# Mutating a minibinder against a Zn-ribbon OB-fold protein

The target is a Zn-ribbon domain-containing OB-fold protein from Bacillaceae, possibly one domain of it.

Target sequence: MAEETKIDYGIFQEAKEFWEGVERSEFFIQRCQDCGQYIFYPRAHCPHDMGSLNYERVSGNGRILTYSIVIRTGDPQFTNLTPFVAAVVKLEEGPTLYTRIDVEDPYSITFNQEVEVVFKEQEGRKIPLFKPVNHVS

Starting binder: SKKRRELIKRVKKKILKNPVIVGLEPSIMYAFLDEDGGLEVDPKFKKNKKKMIELMVEHFLKQ

Backbone model:
């Protein structure tokens, strides 16, 4: 008997449309209907004014504000991922988020480097990551 | 330093309430906040790690 691995939307209703978008390789984030600000991490109400939040498809483009290169971790789930880039990315729509940068050489990235969202299959599920945008080819 | 640890515990709780938000790596965000060496960054970037922690605290605790 085979079981599918799937994300349990029922635990966190505010993220349902985000994860449904990820399954379509689309990046959806919330926008407040009162103040117009884009919001990330998913919430029930706008943190600024308690206004309603609706999801919008967005570009997934942003810039690295700061980053570190993780060279060792005690977590066995992530030992084989080192070295990797952990970064704060600022989306062009305004919000910041924390992510891993998908790059072969973690030492090749630079501050303020443009990045874009990518969607990768890992362990039976699709996940969002960010990768550098190439401008000079 | 006890007050700093309490702030970090509060941030970890907030991240746990939203465990599906940043890729597959909530555990990396948790480990990133550990001061006791649970995660090591390249020393060249230790100031960046400090800045990232400050941004996490600001983001998750200031609503």
């Amino acid at each position: 008997m085979a079981e599918e691995t799937k994300i349990d939307y029922g635990i966190f209703q505010e993220a349902k449309e985000f994860w449904e978008g990820v399954e379509r390789s689309e990046f959806f984030i919330q926008r407040c209907q009162d103040c117009g600000q884009y919001i990330f991490y998913p919430r029930a109400h706008c943190p600024h004014d308690m206004g309603s939040l609706n999801y919008e498809r967005v570009s997934g483009n942003g810039r690295i504000l700061t980053y570190s290169i993780v060279i060792r971790t005690g977590d066995p789930q992530f030992t084989n991922l080192t070295p990797f880039v952990a970064a704060v990315v600022k989306l062009e729509e305004g919000p910041t988020l924390y992510t891993r940068i998908d790059v072969e050489d973690p030492y090749s990235i630079t501050f303020n480097q443009e990045v874009e969202v990518v969607f990768k299959e890992q362990e039976g599920r699709k996940i969002p990551l960010f990768k550098p945008v190439n401008h000079v080819s | 330093s006890k007050k700093r640890r309490e702030l970090i515990k509060r941030v970890k709780k907030k991240i746990l309430k939203n465990p599906v938000i940043v890729g597959l790596e909530p555990s990396i965000m948790y480990a990133f906040l550990d001061e006791d060496g649970g995660l090591e960054v390249d020393p060249k970037f230790k100031k960046n790690k400090k800045k990232m922690i400050e941004l996490m605290v600001e983001h998750f605790l200031k609503q």

All structures and binding effects here are model predictions, and experiments might show something different.

## Helix 2, the loop before it and the strand region

The binder mutation L24P left the modelled interface about as good as the starting design's. In the loop before helix 2, leucine had only grazed target F78 and R100, whereas proline rested against T99 and R100. The closer contact brought no clear benefit, and the start remained the running best.

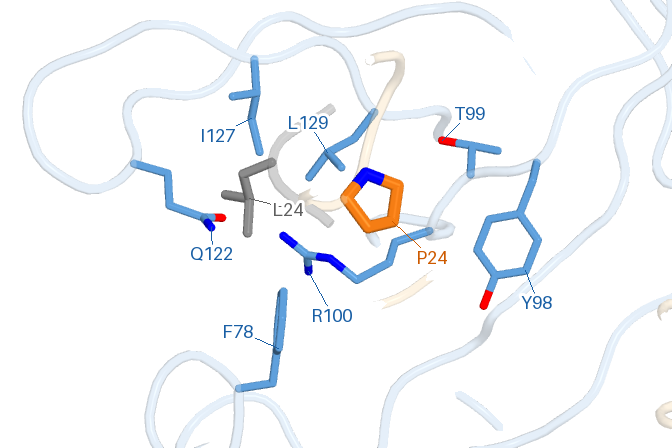
L24P near target F78, T99 and R100, with the old side chain gray, the new one orange and target residues blue. Only one of the repeated predictions is pictured each time, with dashes for its possible hydrogen bonds; the description keeps to bonds found in a majority of the models.

S27D/E40R underperformed badly in silico, with no reliable binding mode predicted. Binder S27, in helix 2, had touched target F78, while E40, on the binder's strand, had formed a salt bridge with target R72. Arginine there would face a like charge, a plausible penalty, though the pair does not separate the two mutations.

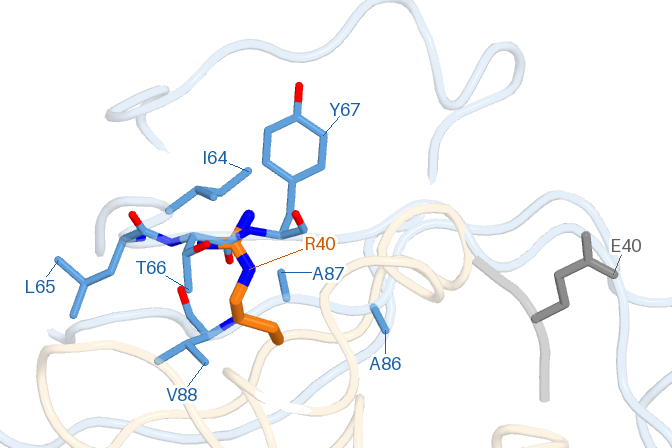
E40R, with the variant laid onto the earlier pose, and target T66, Y67 and V88.

For L24Y/F45Y, the predicted effect was neutral. The tyrosine at binder position 24 reached target W19. The one at 45, in the loop after the strand, kept phenylalanine's contacts with target Y67, S68 and I69 and added Y107. Both rings were accommodated, but neither was carried forward.

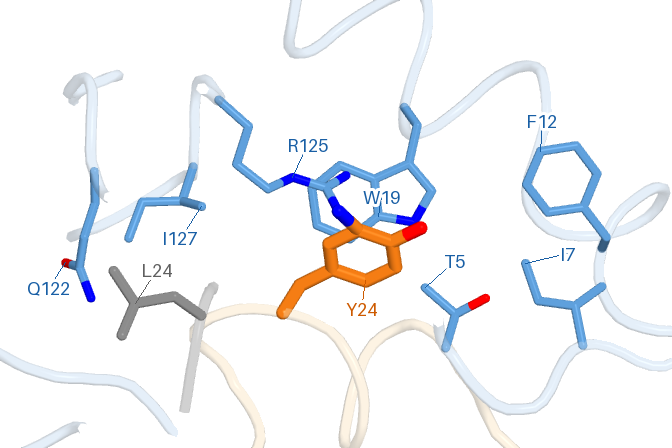
L24Y with target F12, W19 and R125.

S27F made little difference in silico. Serine's contact with target F78 gave way to a glancing one with D75, so the added ring apparently found little hydrophobic surface to cover.

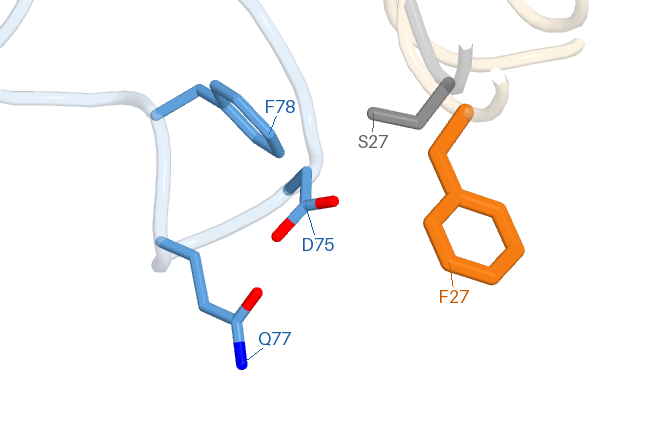
S27F with target D75, Q77 and F78.

## The strand and its flanking helices

D42A/F45Y was expected to hurt greatly, and its placement on the target became uncertain. Binder D42, just past the strand, had made a backbone hydrogen bond with target I69 and also hydrogen-bonded to Y107. Alanine has no polar side chain to offer that tyrosine. Since F45Y had been tolerated in another pairing, D42A was the likelier cause.

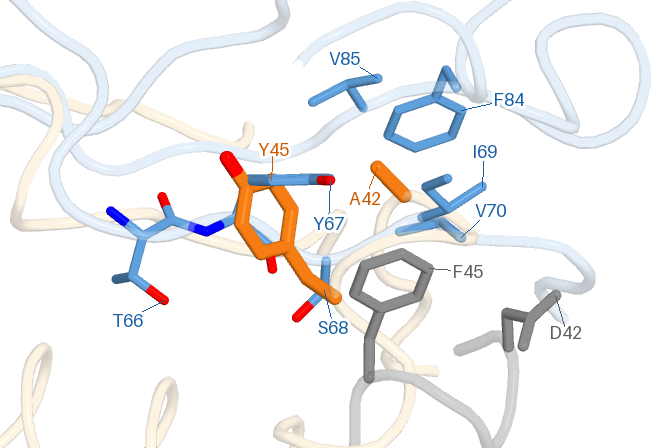
D42A/F45Y, laid onto the earlier pose, with target Y67, S68 and I69.

With F32W, the modelled interface deteriorated sharply and no dependable complex emerged. Binder F32 had extended from helix 2 to target S68 and A86. The larger indole probably did not fit the space that held the phenyl ring.

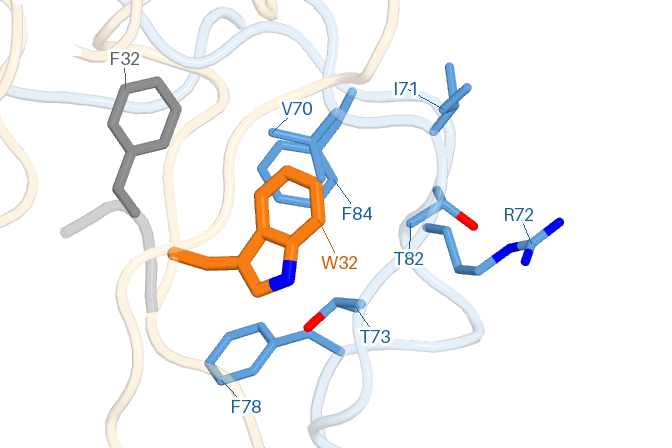
F32W, laid onto the earlier pose, with target V70, F78 and F84.

L24V/N48Q performed on a par with the running best in silico. The binder's new valine lay against target Y98, T99 and R100. In helix 3, N48 had hydrogen-bonded to the backbone of target Y67, and the longer glutamine met F111 instead. Gains and losses may have cancelled out.

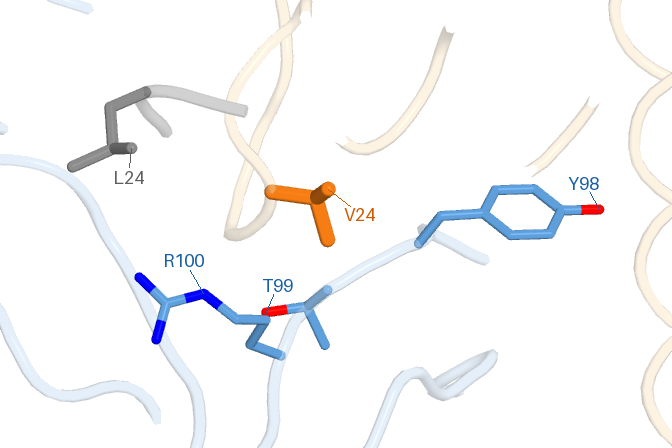
L24V, with the old binder laid onto the new pose, near target Y98, T99 and R100.

F60W was expected neither to help nor to hurt. Both rings leaned on target Y41 from late in the binder's helix 3, suggesting that this site had room for extra bulk but little use for it.

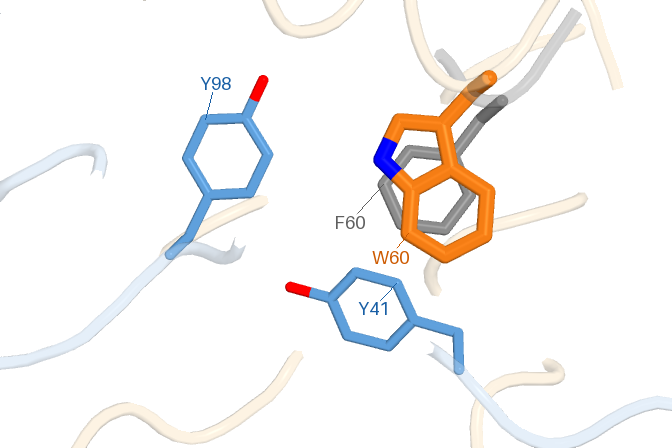
F60W with target Y41 and Y98.

The predicted effect of E40F/F60H was strongly negative. Phenylalanine at binder position 40 preserved the backbone hydrogen bonds with target I71 and R72, but lost the salt bridge and the packing against I71. Histidine at 60 still touched target Y41. The contacts pointed toward position 40, although a cost from histidine could not be excluded.

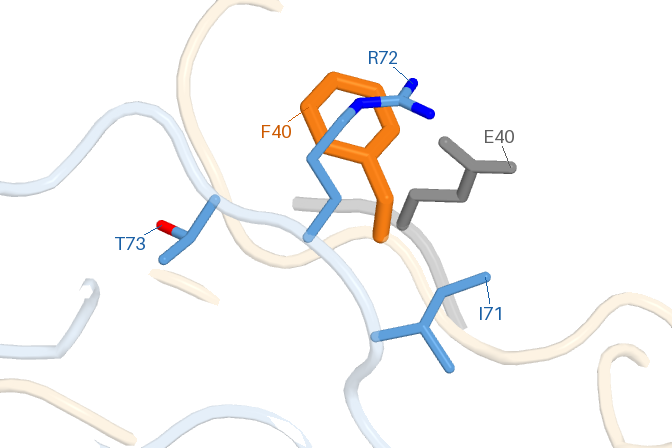
E40F with target I71, R72 and T73.

D42M made the modelled interface deteriorate severely, leaving no trustworthy docked structure. Like alanine, methionine cannot reproduce the binder aspartate's hydrogen bond to target Y107. This single mutation strengthened the case that the position needs a short, polar side chain.

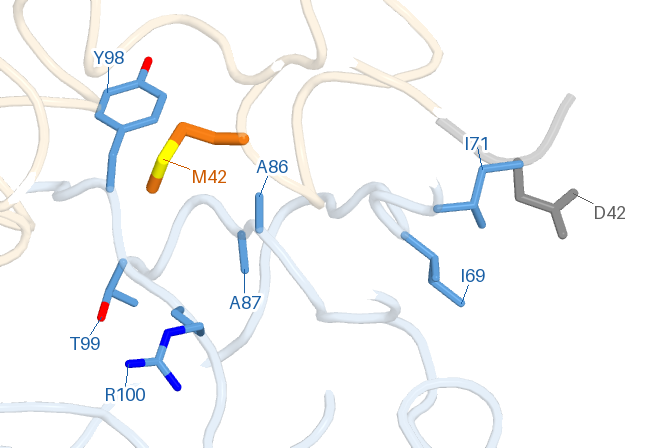
D42M, laid onto the earlier pose, with target I69, I71 and A86.

## The surface around target residues 70 to 78

V22G/S27E underperformed by a wide margin in silico and could not be placed with confidence. Binder V22 had nestled against target T99, and glycine would remove that side chain while loosening the loop. Glutamate at 27 would put a negative charge near target D75. Either change could have been responsible.

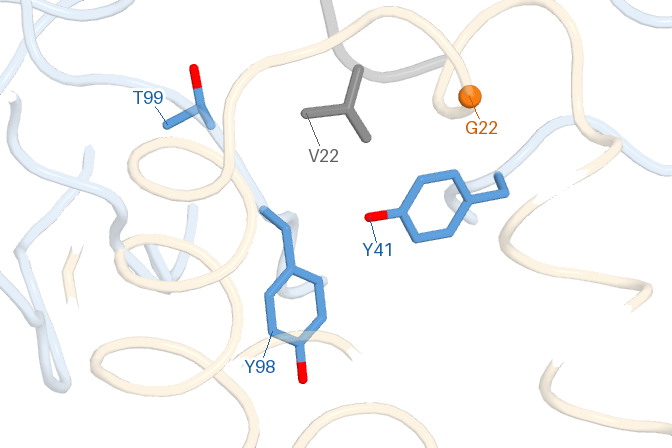
V22G, laid onto the earlier pose, with target Y41, Y98 and T99.

S27K improved the modelled interface and became the running best. Where the binder's serine had touched target F78, lysine reached D75 and formed a salt bridge. Binder P19 also gained contacts with target A15, W19 and P42, while binder F32 and K49 lost theirs with S68. Charge complementarity was the likely explanation, consistent with the neutral phenylalanine and the poor showing of both variants with an acid at 27.

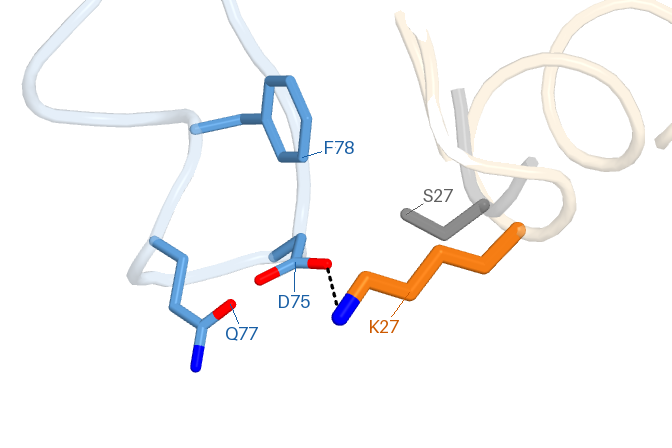
S27K with target D75, Q77 and F78.

E40Y, added to this new background, had a large negative predicted effect, with no convincing bound arrangement. The binder's glutamate had lain along target I71 and R72 and paired with the arginine's charge. Here the position was changed alone, supporting the inference that a neutral ring cannot replace that salt bridge.

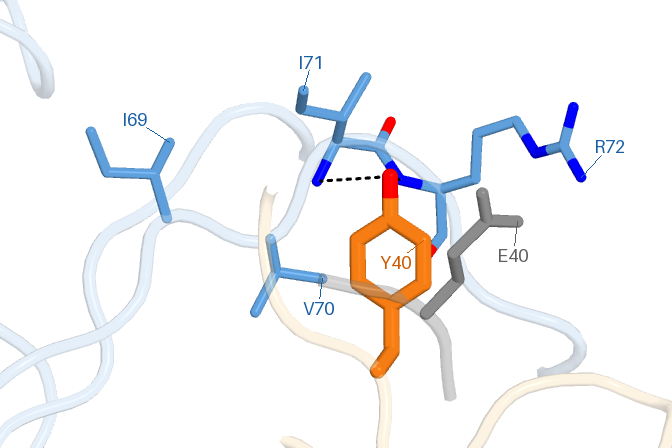
E40Y with target V70, I71 and R72.

F32L was expected to hurt, though less drastically. In the running best, binder F32 sat against target V70 and A86, but leucine only brushed A86, and binder P19 lost its recently gained contacts. Together with F32W, this suggested a site that leucine underfills and tryptophan overfills.

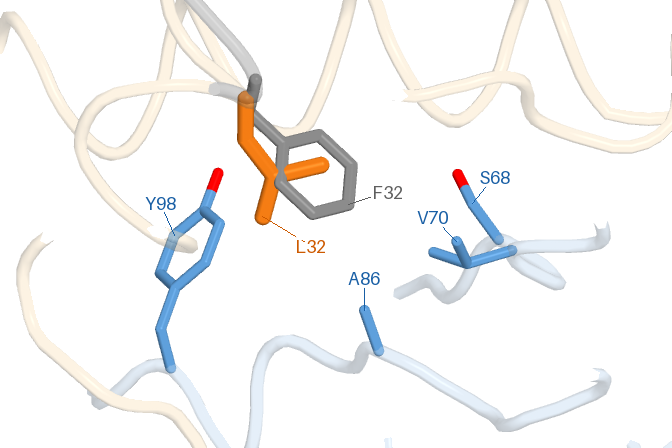
F32L with target S68, V70 and A86.

## Helices 1 and 3 and the strand

V11A/K51R outperformed the running best in silico and replaced it. Binder position 11, in helix 1, had no persistent target contact before or after. In helix 3, K51 had skimmed target T66, and arginine made no lasting contact. Elsewhere, binder I21 and P26 gained target Y9, and H59 gained Y98. The mutated residues' own contacts did not explain the gain, and neither mutation could be credited alone.

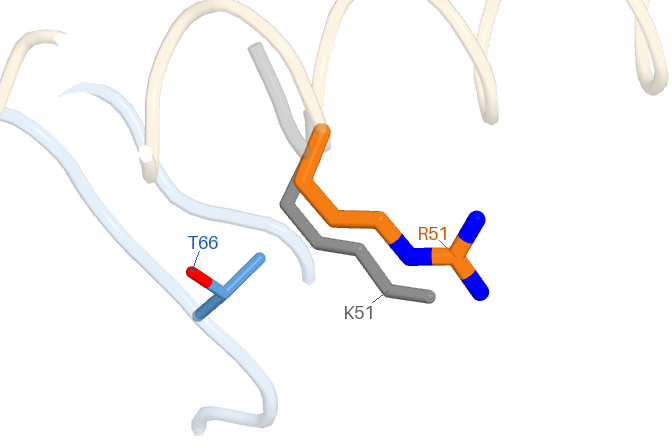
K51R with target T66.

The modelled interface deteriorated heavily with E40K/F45H, which yielded no credible binding geometry. Lysine at binder position 40 would replace attraction to target R72 with repulsion, while histidine would bring a smaller, more polar ring to F45's site on target Y67, S68 and I69. The result matched every other replacement of E40, though histidine may have contributed.

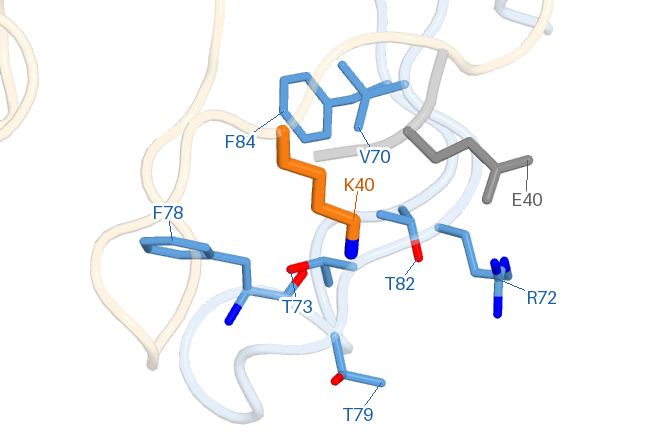
E40K, laid onto the earlier pose, with target V70, R72 and T73.

V41F was expected to hurt substantially. On the binder's strand, valine had fitted against target S68, I69 and V70. Phenylalanine kept S68 and V70 but lost I69, and the distant binder residues P19, I21 and P26 also lost contacts. A bulky ring in place of a compact, strand-favoring side chain may have shifted how the whole binder sat.

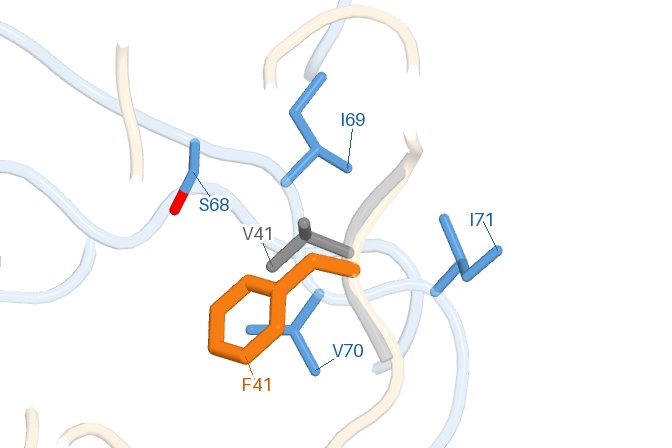
V41F with target S68, I69 and V70.

For K49R, the predicted effect was positive, and the mutation was kept. Lysine and arginine alike made only marginal contact with target S68 from the binder's helix 3. Binder I21 and P26 lost target Y9, and binder V41 lost I69, so the contacts offered no explanation for the improvement.

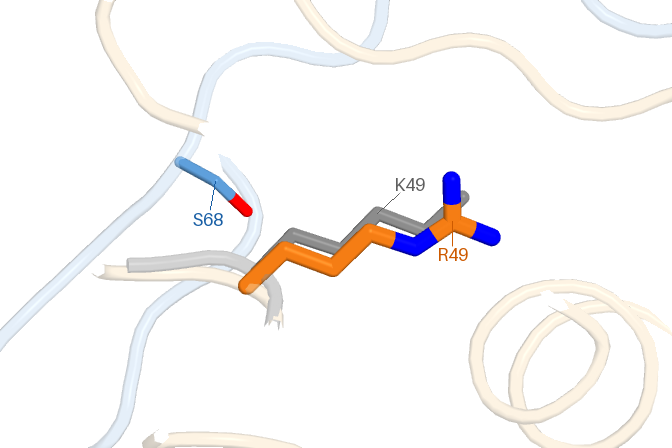
K49R with target S68.

## What the target wants from a binder

The best design overall carried V11A, S27K, K49R and K51R, and it far outperformed the start in silico, with a confidently predicted interface.

Final binder: SKKRRELIKRAKKKILKNPVIVGLEPKIMYAFLDEDGGLEVDPKFKKNRKRMIELMVEHFLKQ

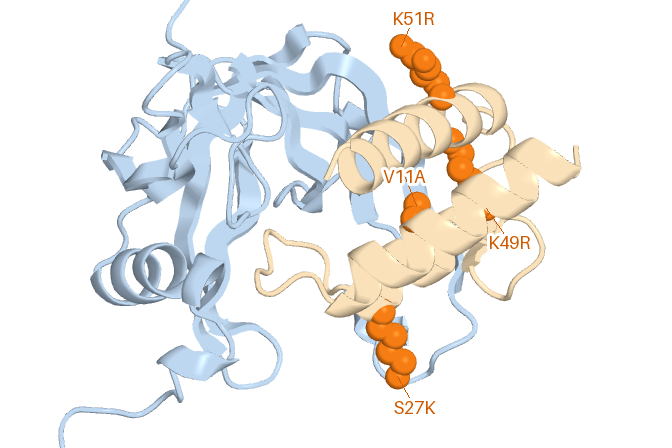
The final complex, with the target pale blue, the binder pale orange and the side chains that differ from the start as orange spheres.

The predictions favor a binder strand and adjoining residues that pair, backbone to backbone, with target I69, I71, R72 and G74. Along this stretch they favor glutamate at binder position 40 for target R72, a compact valine at 41, and aspartate at 42 for target Y107. In helix 2, they favor lysine at 27, opposite target D75, and phenylalanine at 32, against target V70.

Hydrophobic contacts completed the modelled interface. Binder V20, I21 and V22 covered a patch including target F18, W19, F40 and I127, while binder M52, L55 and M56 lay over the surface around target V88 and Y98. Their individual importance was not isolated. Binder position 24 tolerated varied side chains, and 45 and 60 accepted a larger aromatic ring without clear gain. Arginine at 49 and the V11A/K51R pair were favored for reasons that remained unclear.

The predictions argue against aromatic or basic residues at binder position 40, a bulky ring at 41, nonpolar replacements at 42, and a larger or smaller hydrophobic side chain at 32. Acids at 27, glycine at 22 and histidine at 45 or 60 are also suspect, though each appeared only alongside another mutation.